Q: The target is a cobalamin B12-binding domain protein, with this sequence: MAQAQSSESNTSGSEGPAGKGRKLRILVAKPGLDGHDRGAKVVARALADAGYEVVYTGLHQTPEMIAATAVQEAVDAVGLSIMSGAHLTLFPAVIEALGSRGMGEVLVFGGGIVPKDDIPKLSEMGVARIFTPGATTQEIIDWVETYVRPRAEAGDA

The starting design is a 90-residue minibinder: RRRRRRRERRRLILRFLRRQFADADPELRKHGRAVEEHVEEYFENGPDENEPQAAFGLPFYDPETGEEVEFDTMGEMIDFLERKAEEALQ

Where do they meet?

A: The structures and binding outcomes here are all computed, not measured. The binder's second helix lies along the target's loops at Met83 to Ala86 and Ile113 to Pro115. A binder loop reaches a largely hydrophobic pocket between the target's strands and helices, and the binder's second strand passes target His36 and Arg38.

Q: Round 1 changes binder proline 52 to glutamine and phenylalanine 56 to valine. Pro52 touches target Thr136, while Phe56 sits in the pocket among Val43, Leu80, Phe109, Phe131 and Ile140. Is predicted binding better or worse?

A: Far worse, with no reliable pose. Valine probably leaves much of the pocket empty, though the two mutations can't be separated.

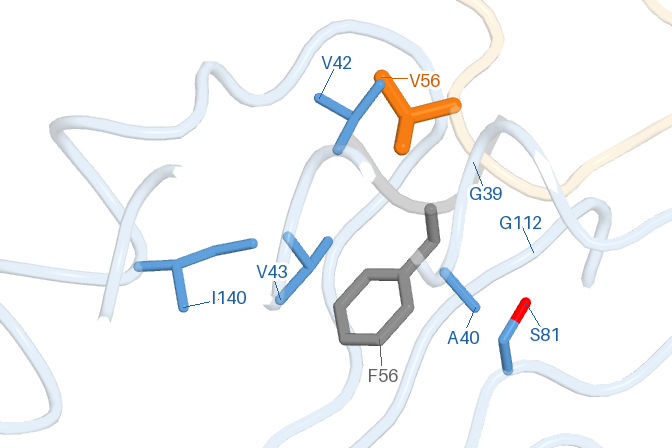
Phenylalanine 56 to valine, overlaid on the earlier pose near target Val43, Ser81 and Ile140, with the old side chain gray, the new orange and target residues blue. Here and below, any dashes link polar atoms that lie close in one sampled model; the text counts only contacts that most of the models share.

Q: Round 2 takes glutamate 27 to phenylalanine, valine 35 to threonine and phenylalanine 56 to tyrosine. Glu27 rests on target Gly85 and Ala86, Val35 on Ile113, and Phe56 in the pocket. A gain or a loss?

A: A large predicted loss, and the binder's placement is uncertain. Two mutations put hydroxyls against nonpolar surfaces, which may be costly.

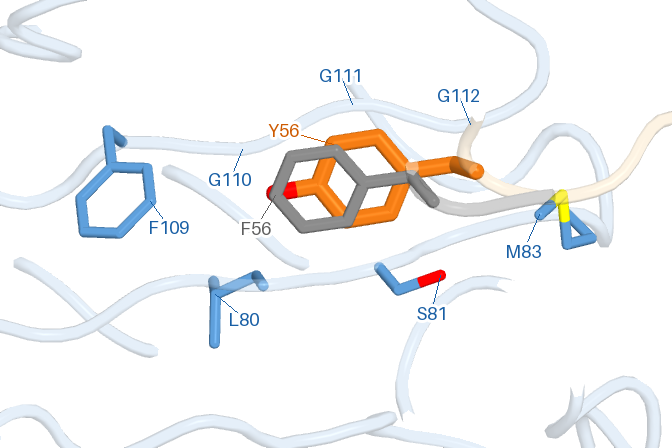
Phenylalanine 56 to tyrosine, beside target Leu80, Ser81 and Phe109.

Q: Round 3 changes glutamate 41 to isoleucine, alanine 54 to methionine and methionine 77 to leucine. Glu41 forms a salt bridge with target Lys116, Ala54 grazes Pro133 and Ala135, and Met77 touches Ile113. Could this cost some grip?

A: Yes, the modelled grip loosens, and no dependable pose emerges. Isoleucine can't keep the salt bridge, but any of the three could be responsible.

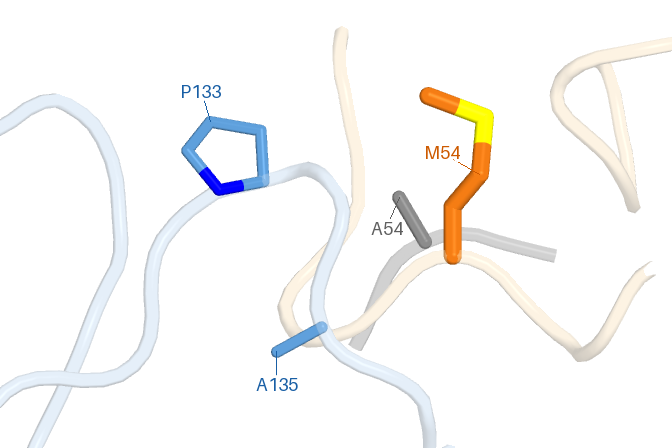
Alanine 54 to methionine, near target Pro133 and Ala135.

Q: Round 4 is histidine 38 to methionine alone, in the second helix against target Ile113 and Pro133. Is the binder improved?

A: It appears not; predicted binding worsens greatly. Methionine would seem to suit those nonpolar neighbours, and without a trustworthy pose the drop is unexplained.

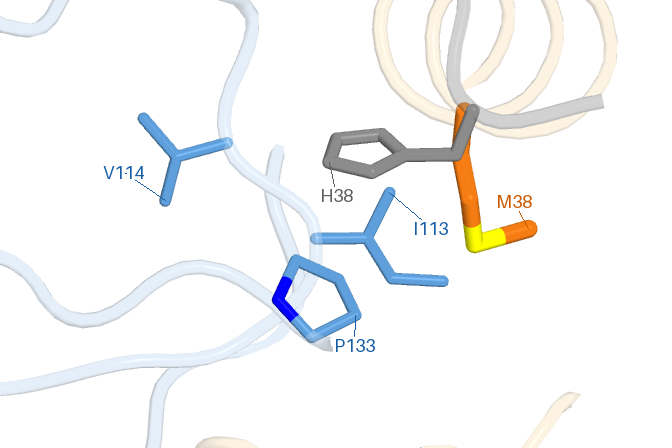
Histidine 38 to methionine, overlaid on the earlier pose by target Ile113, Val114 and Pro133.

Q: Round 5 is alanine 34 to proline, where the helix presses on target Ile113, Val114 and Pro115. Does that make a weaker binder?

A: Yes, much weaker in the prediction, with no settled pose. Proline lacks the amide hydrogen a helix needs, and its ring probably crowds this close approach.

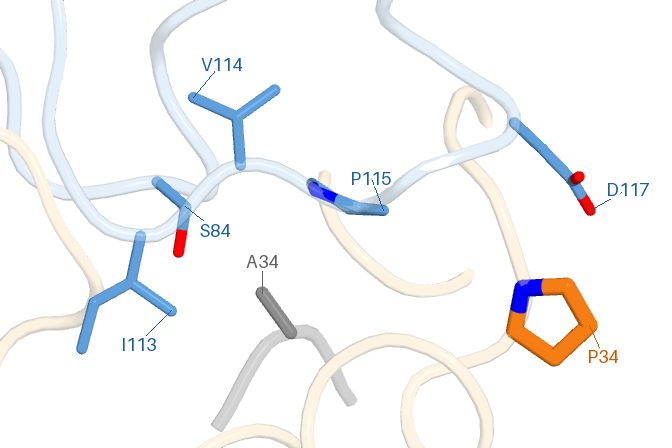
Alanine 34 to proline, overlaid on the earlier pose by target Ile113, Val114 and Pro115.

Q: Round 6 changes alanine 55 to phenylalanine, glutamate 70 to glutamine and aspartate 72 to leucine. Ala55 touches target Thr137 and Ile140 and shares a backbone hydrogen bond with Ala135. Glu70 hydrogen-bonds to Arg38's backbone, and Asp72 pairs with its charge. Better or worse?

A: Worse; predicted binding drops and the pose is unclear. Removing both acids near target Arg38 may hurt, as may a second ring beside binder Phe56.

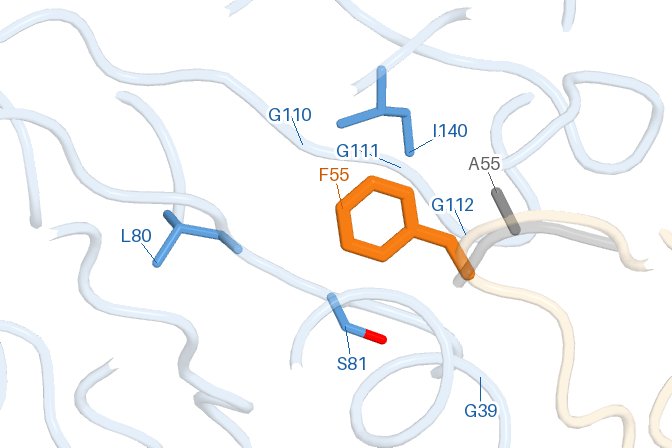
Alanine 55 to phenylalanine, near target Leu80, Ser81 and Ile140.

Q: Round 7 is alanine 34 to glycine, removing the methyl that meets target Ile113, Val114 and Pro115. A gain or a loss?

A: A predicted gain, and this becomes the running best. Gly34 only brushes target Ile113 and Pro115, while binder Lys30 gains packing against His87, Leu88 and Asp118. Binder His38 leaves Ile113, and Glu68 loses a hydrogen bond. Glycine usually destabilizes helices, but here less bulk may let the helix settle differently, which fits the proline result.

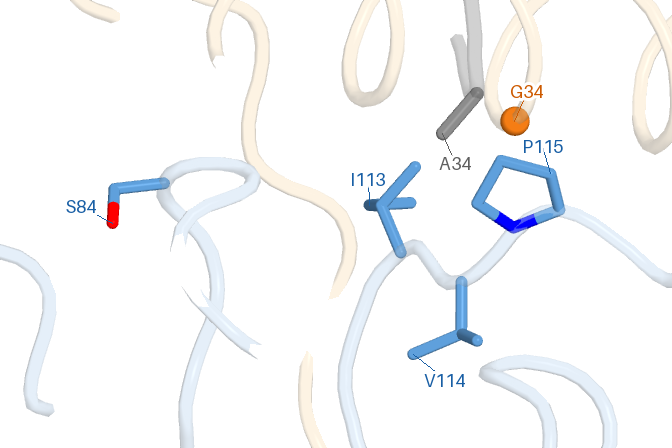
Alanine 34 to glycine, facing target Ile113, Val114 and Pro115.

Q: Round 8 takes lysine 30 to serine, histidine 31 to threonine and glutamate 70 to tryptophan. Lys30 has that packing and a salt bridge to target Asp118. His31 hydrogen-bonds to Met83's backbone and touches Ile113, and Glu70 lies against His36 and Arg38. Could the grip suffer?

A: Yes, the computed grip loosens sharply, leaving no credible pose. The shorter side chains probably can't reach their partners, and tryptophan puts bulk where an acid was.

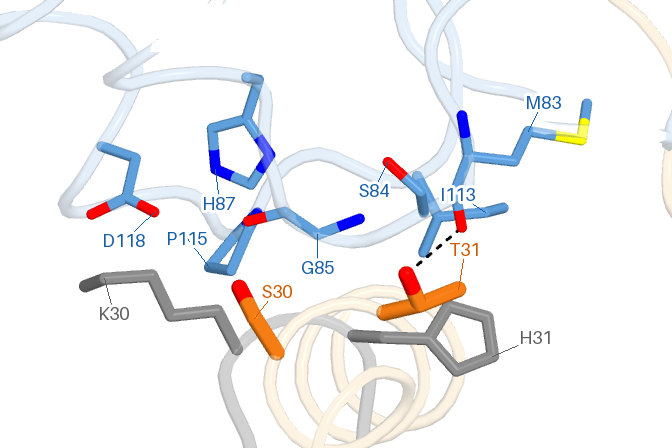
Lysine 30 to serine and histidine 31 to threonine, near target Met83, His87 and Asp118.

Q: Round 9 changes histidine 31 to phenylalanine, proline 52 to asparagine and tyrosine 61 to glutamate. His31 bonds to target Met83, Pro52 touches Thr136, and Tyr61 has no lasting contact. Is the binder improved?

A: It appears not; predicted binding is far worse, with the pose unresolved. Phenylalanine's ring can't supply histidine's hydrogen bond, a plausible cause, though neither substitution at 31 comes alone.

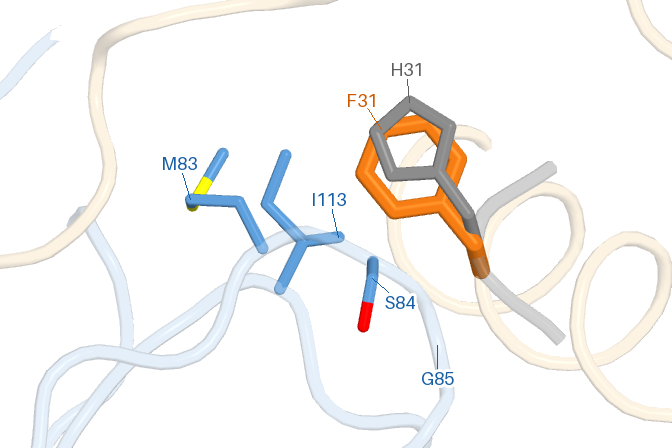
Histidine 31 to phenylalanine, beside target Met83, Ser84 and Ile113.

Q: Round 10 combines histidine 38 to methionine, asparagine 50 to proline and proline 52 to aspartate. His38 now touches target Thr132 and Pro133, Pro52 meets Thr136, and Asn50 has no regular partner. Is this a weaker binder?

A: Not weaker; predicted to be stronger, in fact, and all three carry forward. Met38 lies against target Ile113 and Pro133, while Pro50 and Asp52 make no consistent contact. Since the same methionine does badly in round 4, its effect probably depends on Gly34 or the altered loop.

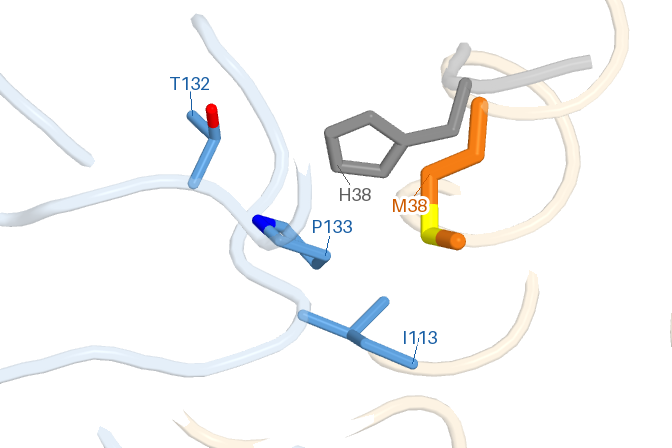
Histidine 38 to methionine, among target Ile113, Thr132 and Pro133.

Q: Round 11 changes lysine 30 to arginine and glutamate 37 to aspartate. Lys30 touches target His87, Leu88 and Pro115 and pairs with Asp118, but sits near the like charge of Lys121. Glu37 touches Pro115 and hydrogen-bonds to Lys116's backbone. Better or worse than the running best?

A: Better; predicted binding improves, and both are kept. Arg30 stays on target His87 and Leu88, losing both the salt bridge and the closeness to Lys121. Asp37 retains the backbone bond, and binder Leu58 picks up Pro133. Less repulsion might help, but the contacts don't settle it.

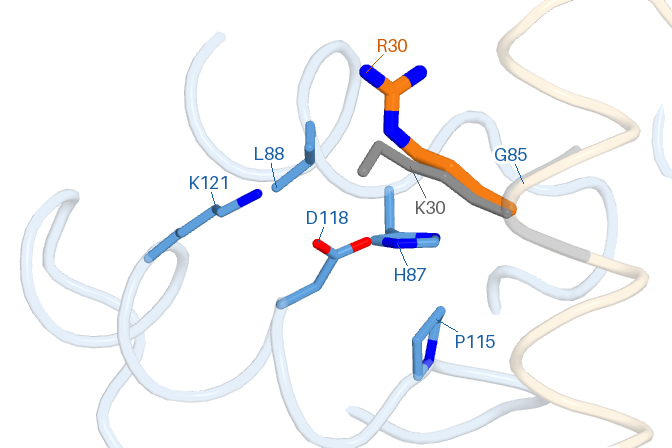
Lysine 30 to arginine, near target His87, Leu88, Asp118 and Lys121.

Q: Round 12 takes arginine 4 to leucine, valine 35 to leucine and proline 59 to alanine. Arg4 has no stable contact, Val35 touches target Ile113, and Pro59 touches His36, Met83 and Ile113. A gain or a loss?

A: A predicted gain, so all three join the running best. Leu4 makes no regular contact, Leu35 stays on target Ile113, and Ala59 keeps only Met83. Binder Glu68 gains a hydrogen bond to target His36, and Glu70 one to Arg38's backbone. Leucine may cover Ile113 better, while alanine may let the strands adjust.

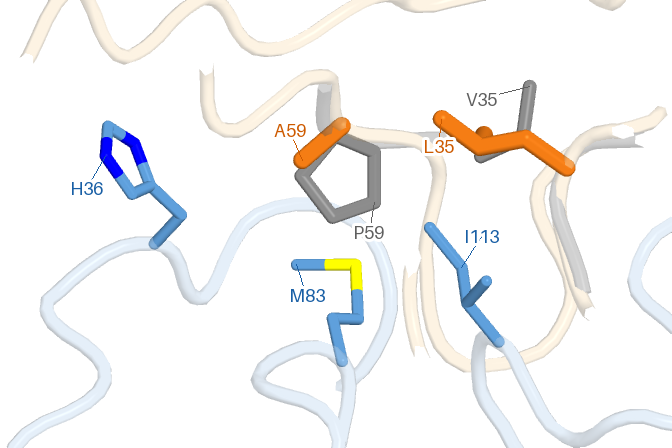
Proline 59 to alanine and valine 35 to leucine, by target His36, Met83 and Ile113.

Q: Round 13 changes aspartate 25 to asparagine, glutamine 53 to aspartate and phenylalanine 60 to tyrosine. Gln53 skims target Pro133 and Gly134; the others have no lasting partners. Could this cost grip?

A: No, the predicted grip stays about as before, and the running best stands. Asp53 reaches target Val42, while Asn25 and Tyr60 stay unengaged. These positions seem peripheral.

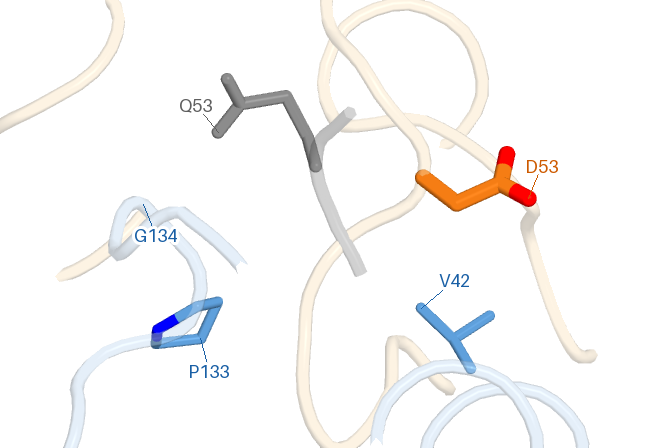
Glutamine 53 to aspartate, near target Val42, Pro133 and Gly134.

Q: Round 14 takes glutamine 53 to asparagine, glutamate 68 to proline and glutamate 70 to leucine. Gln53 skims the same loop. Both glutamates hydrogen-bond to target His36, and Glu70 also bonds to the backbone of Asp37 and Arg38 and pairs with Arg38's charge. Is the binder improved?

A: It appears not; modelled binding worsens. Asn53 touches target Thr136, Pro68 loses contact, and Leu70 merely rests on His36. Dismantling that polar network is the likely cost.

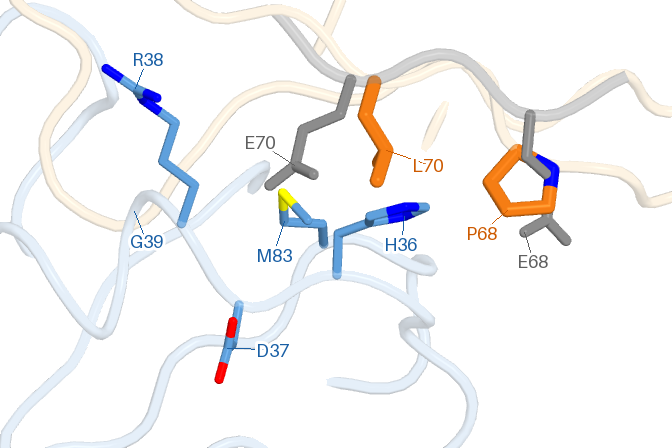
Glutamate 70 to leucine and glutamate 68 to proline, beside target His36, Asp37 and Arg38.

Q: Round 15 changes methionine 38 to glutamate, phenylalanine 56 to tyrosine and glutamate 68 to leucine. Met38 touches target Ile113 and Pro133, Phe56 fills the pocket and bonds through its backbone to Ser81, and Glu68 bonds to His36. A weaker binder?

A: Yes, it is predicted to be weaker. Glu38 loses target Ile113. Tyr56 remains in the pocket but loses Leu80, Phe109 and the Ser81 bond. Leu68 can't hydrogen-bond to His36, and binder Glu70's salt bridge goes too. Each mutation seems to mismatch the polarity of its surroundings.

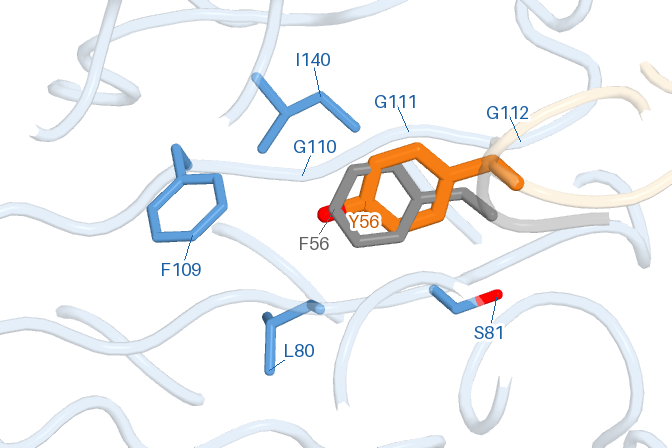
Phenylalanine 56 to tyrosine, among target Leu80, Ser81, Phe109 and Ile140.

Q: Round 16 takes glutamate 51 to alanine, phenylalanine 56 to methionine and glutamate 70 to leucine. Glu51 has no regular partner, Phe56 occupies the pocket, and Glu70 holds target His36 and Arg38. Better or worse?

A: Far worse in the prediction. Ala51 stays unengaged, and Leu70 again keeps only target His36. Met56 retains Ser81, Gly110 and Gly111 but misses the pocket's hydrophobic side chains. Weakening both regions together may explain the size of the drop.

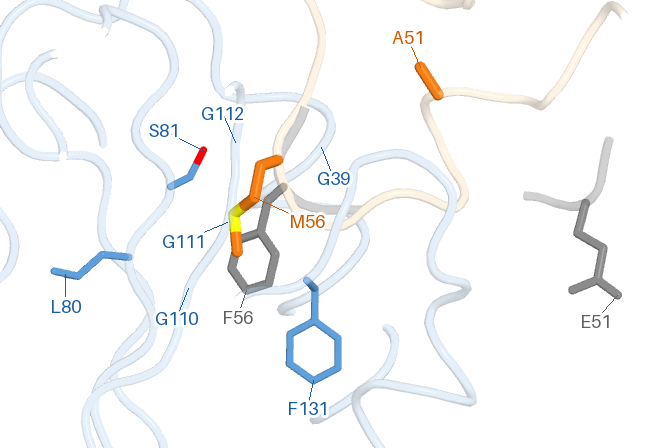
Phenylalanine 56 to methionine and glutamate 51 to alanine, with target Leu80, Ser81 and Phe131.

Q: Round 17 changes tyrosine 61 to isoleucine and arginine 83 to glutamate. Tyr61 now hydrogen-bonds to target Asp34 and touches His36, Met83 and Ser84; binder Arg83 has no persistent contact. A gain or a loss?

A: Neither one in the prediction, so neither mutation is kept. Ile61 touches only target Ser84, and Glu83 stays unengaged. Tyrosine's many contacts apparently add little, or something offsets their loss.

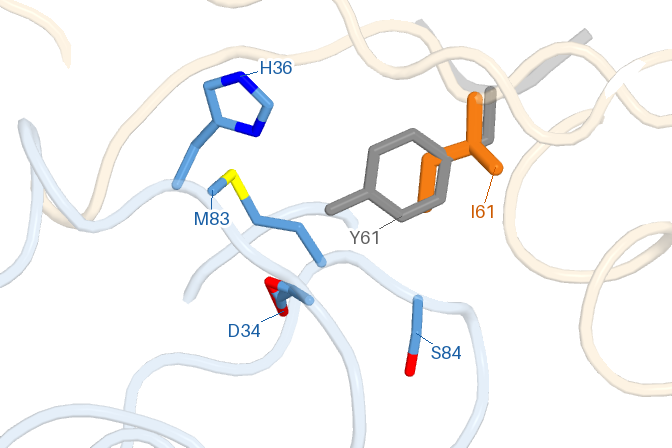
Tyrosine 61 to isoleucine, near target Asp34, His36, Met83 and Ser84.

Q: Round 18 is phenylalanine 56 to glutamate alone, replacing the ring in the pocket. Could that cost grip?

A: Yes, the predicted grip loosens. Glu56 is out of the pocket, just grazing target Gly39 and Pro133, and binder Glu70 loses its salt bridge. Burying a charge among nonpolar residues is probably too costly.

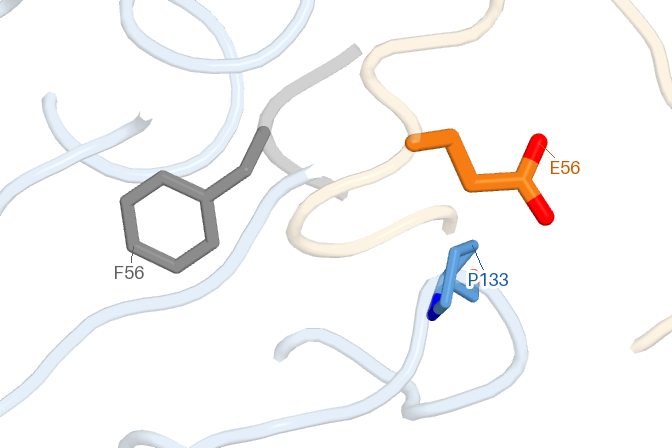
Phenylalanine 56 to glutamate near target Pro133, with the old binder overlaid on the new pose.

Q: Which design is best overall?

A: The one from round 12, which also carries the mutations of rounds 7, 10 and 11. It is predicted to bind far better than the start, with a confidently modelled interface: RRRLRRRERRRLILRFLRRQFADADPELRRHGRGLEDMVEEYFENGPDEPEDQAAFGLAFYDPETGEEVEFDTMGEMIDFLERKAEEALQ

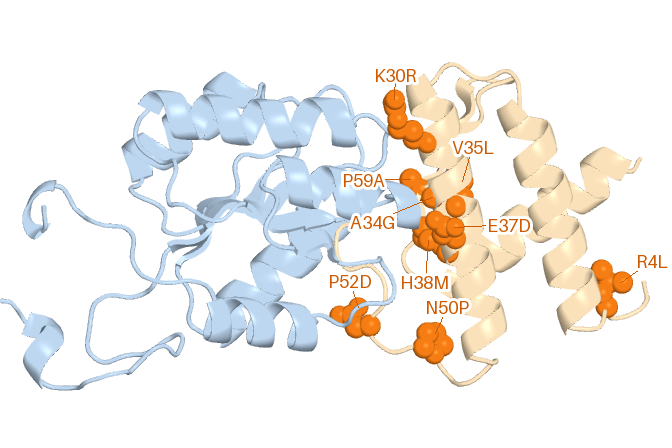
The final complex, with the target pale blue, the binder pale orange and side chains that differ from the start as orange spheres.

Q: What does this target want from a binder?

A: The predictions favor phenylalanine at binder position 56, filling the hydrophobic pocket. Every variant replacing it fares worse, though only glutamate is tried alone.

Along the helix, they favor glycine at 34 and nonpolar Leu35 and Met38 over target Ile113, with methionine succeeding only alongside other changes. In the best design, binder His31 and Asp37 hydrogen-bond to the target's backbone, Arg30 rests on His87 and Leu88, and Arg33 pairs with Asp118. On the strands, the predictions favor small Ala59 by target Met83 and acids at 68, 70 and 72 facing His36 and Arg38. Most of these preferences are inferred from grouped mutations, and binder positions 25, 53, 60, 61 and 83 look tolerant.

The predictions argue against proline at 34, a charge at 56, and removing the polar groups that hold target His36, Arg38 and the Met83 backbone.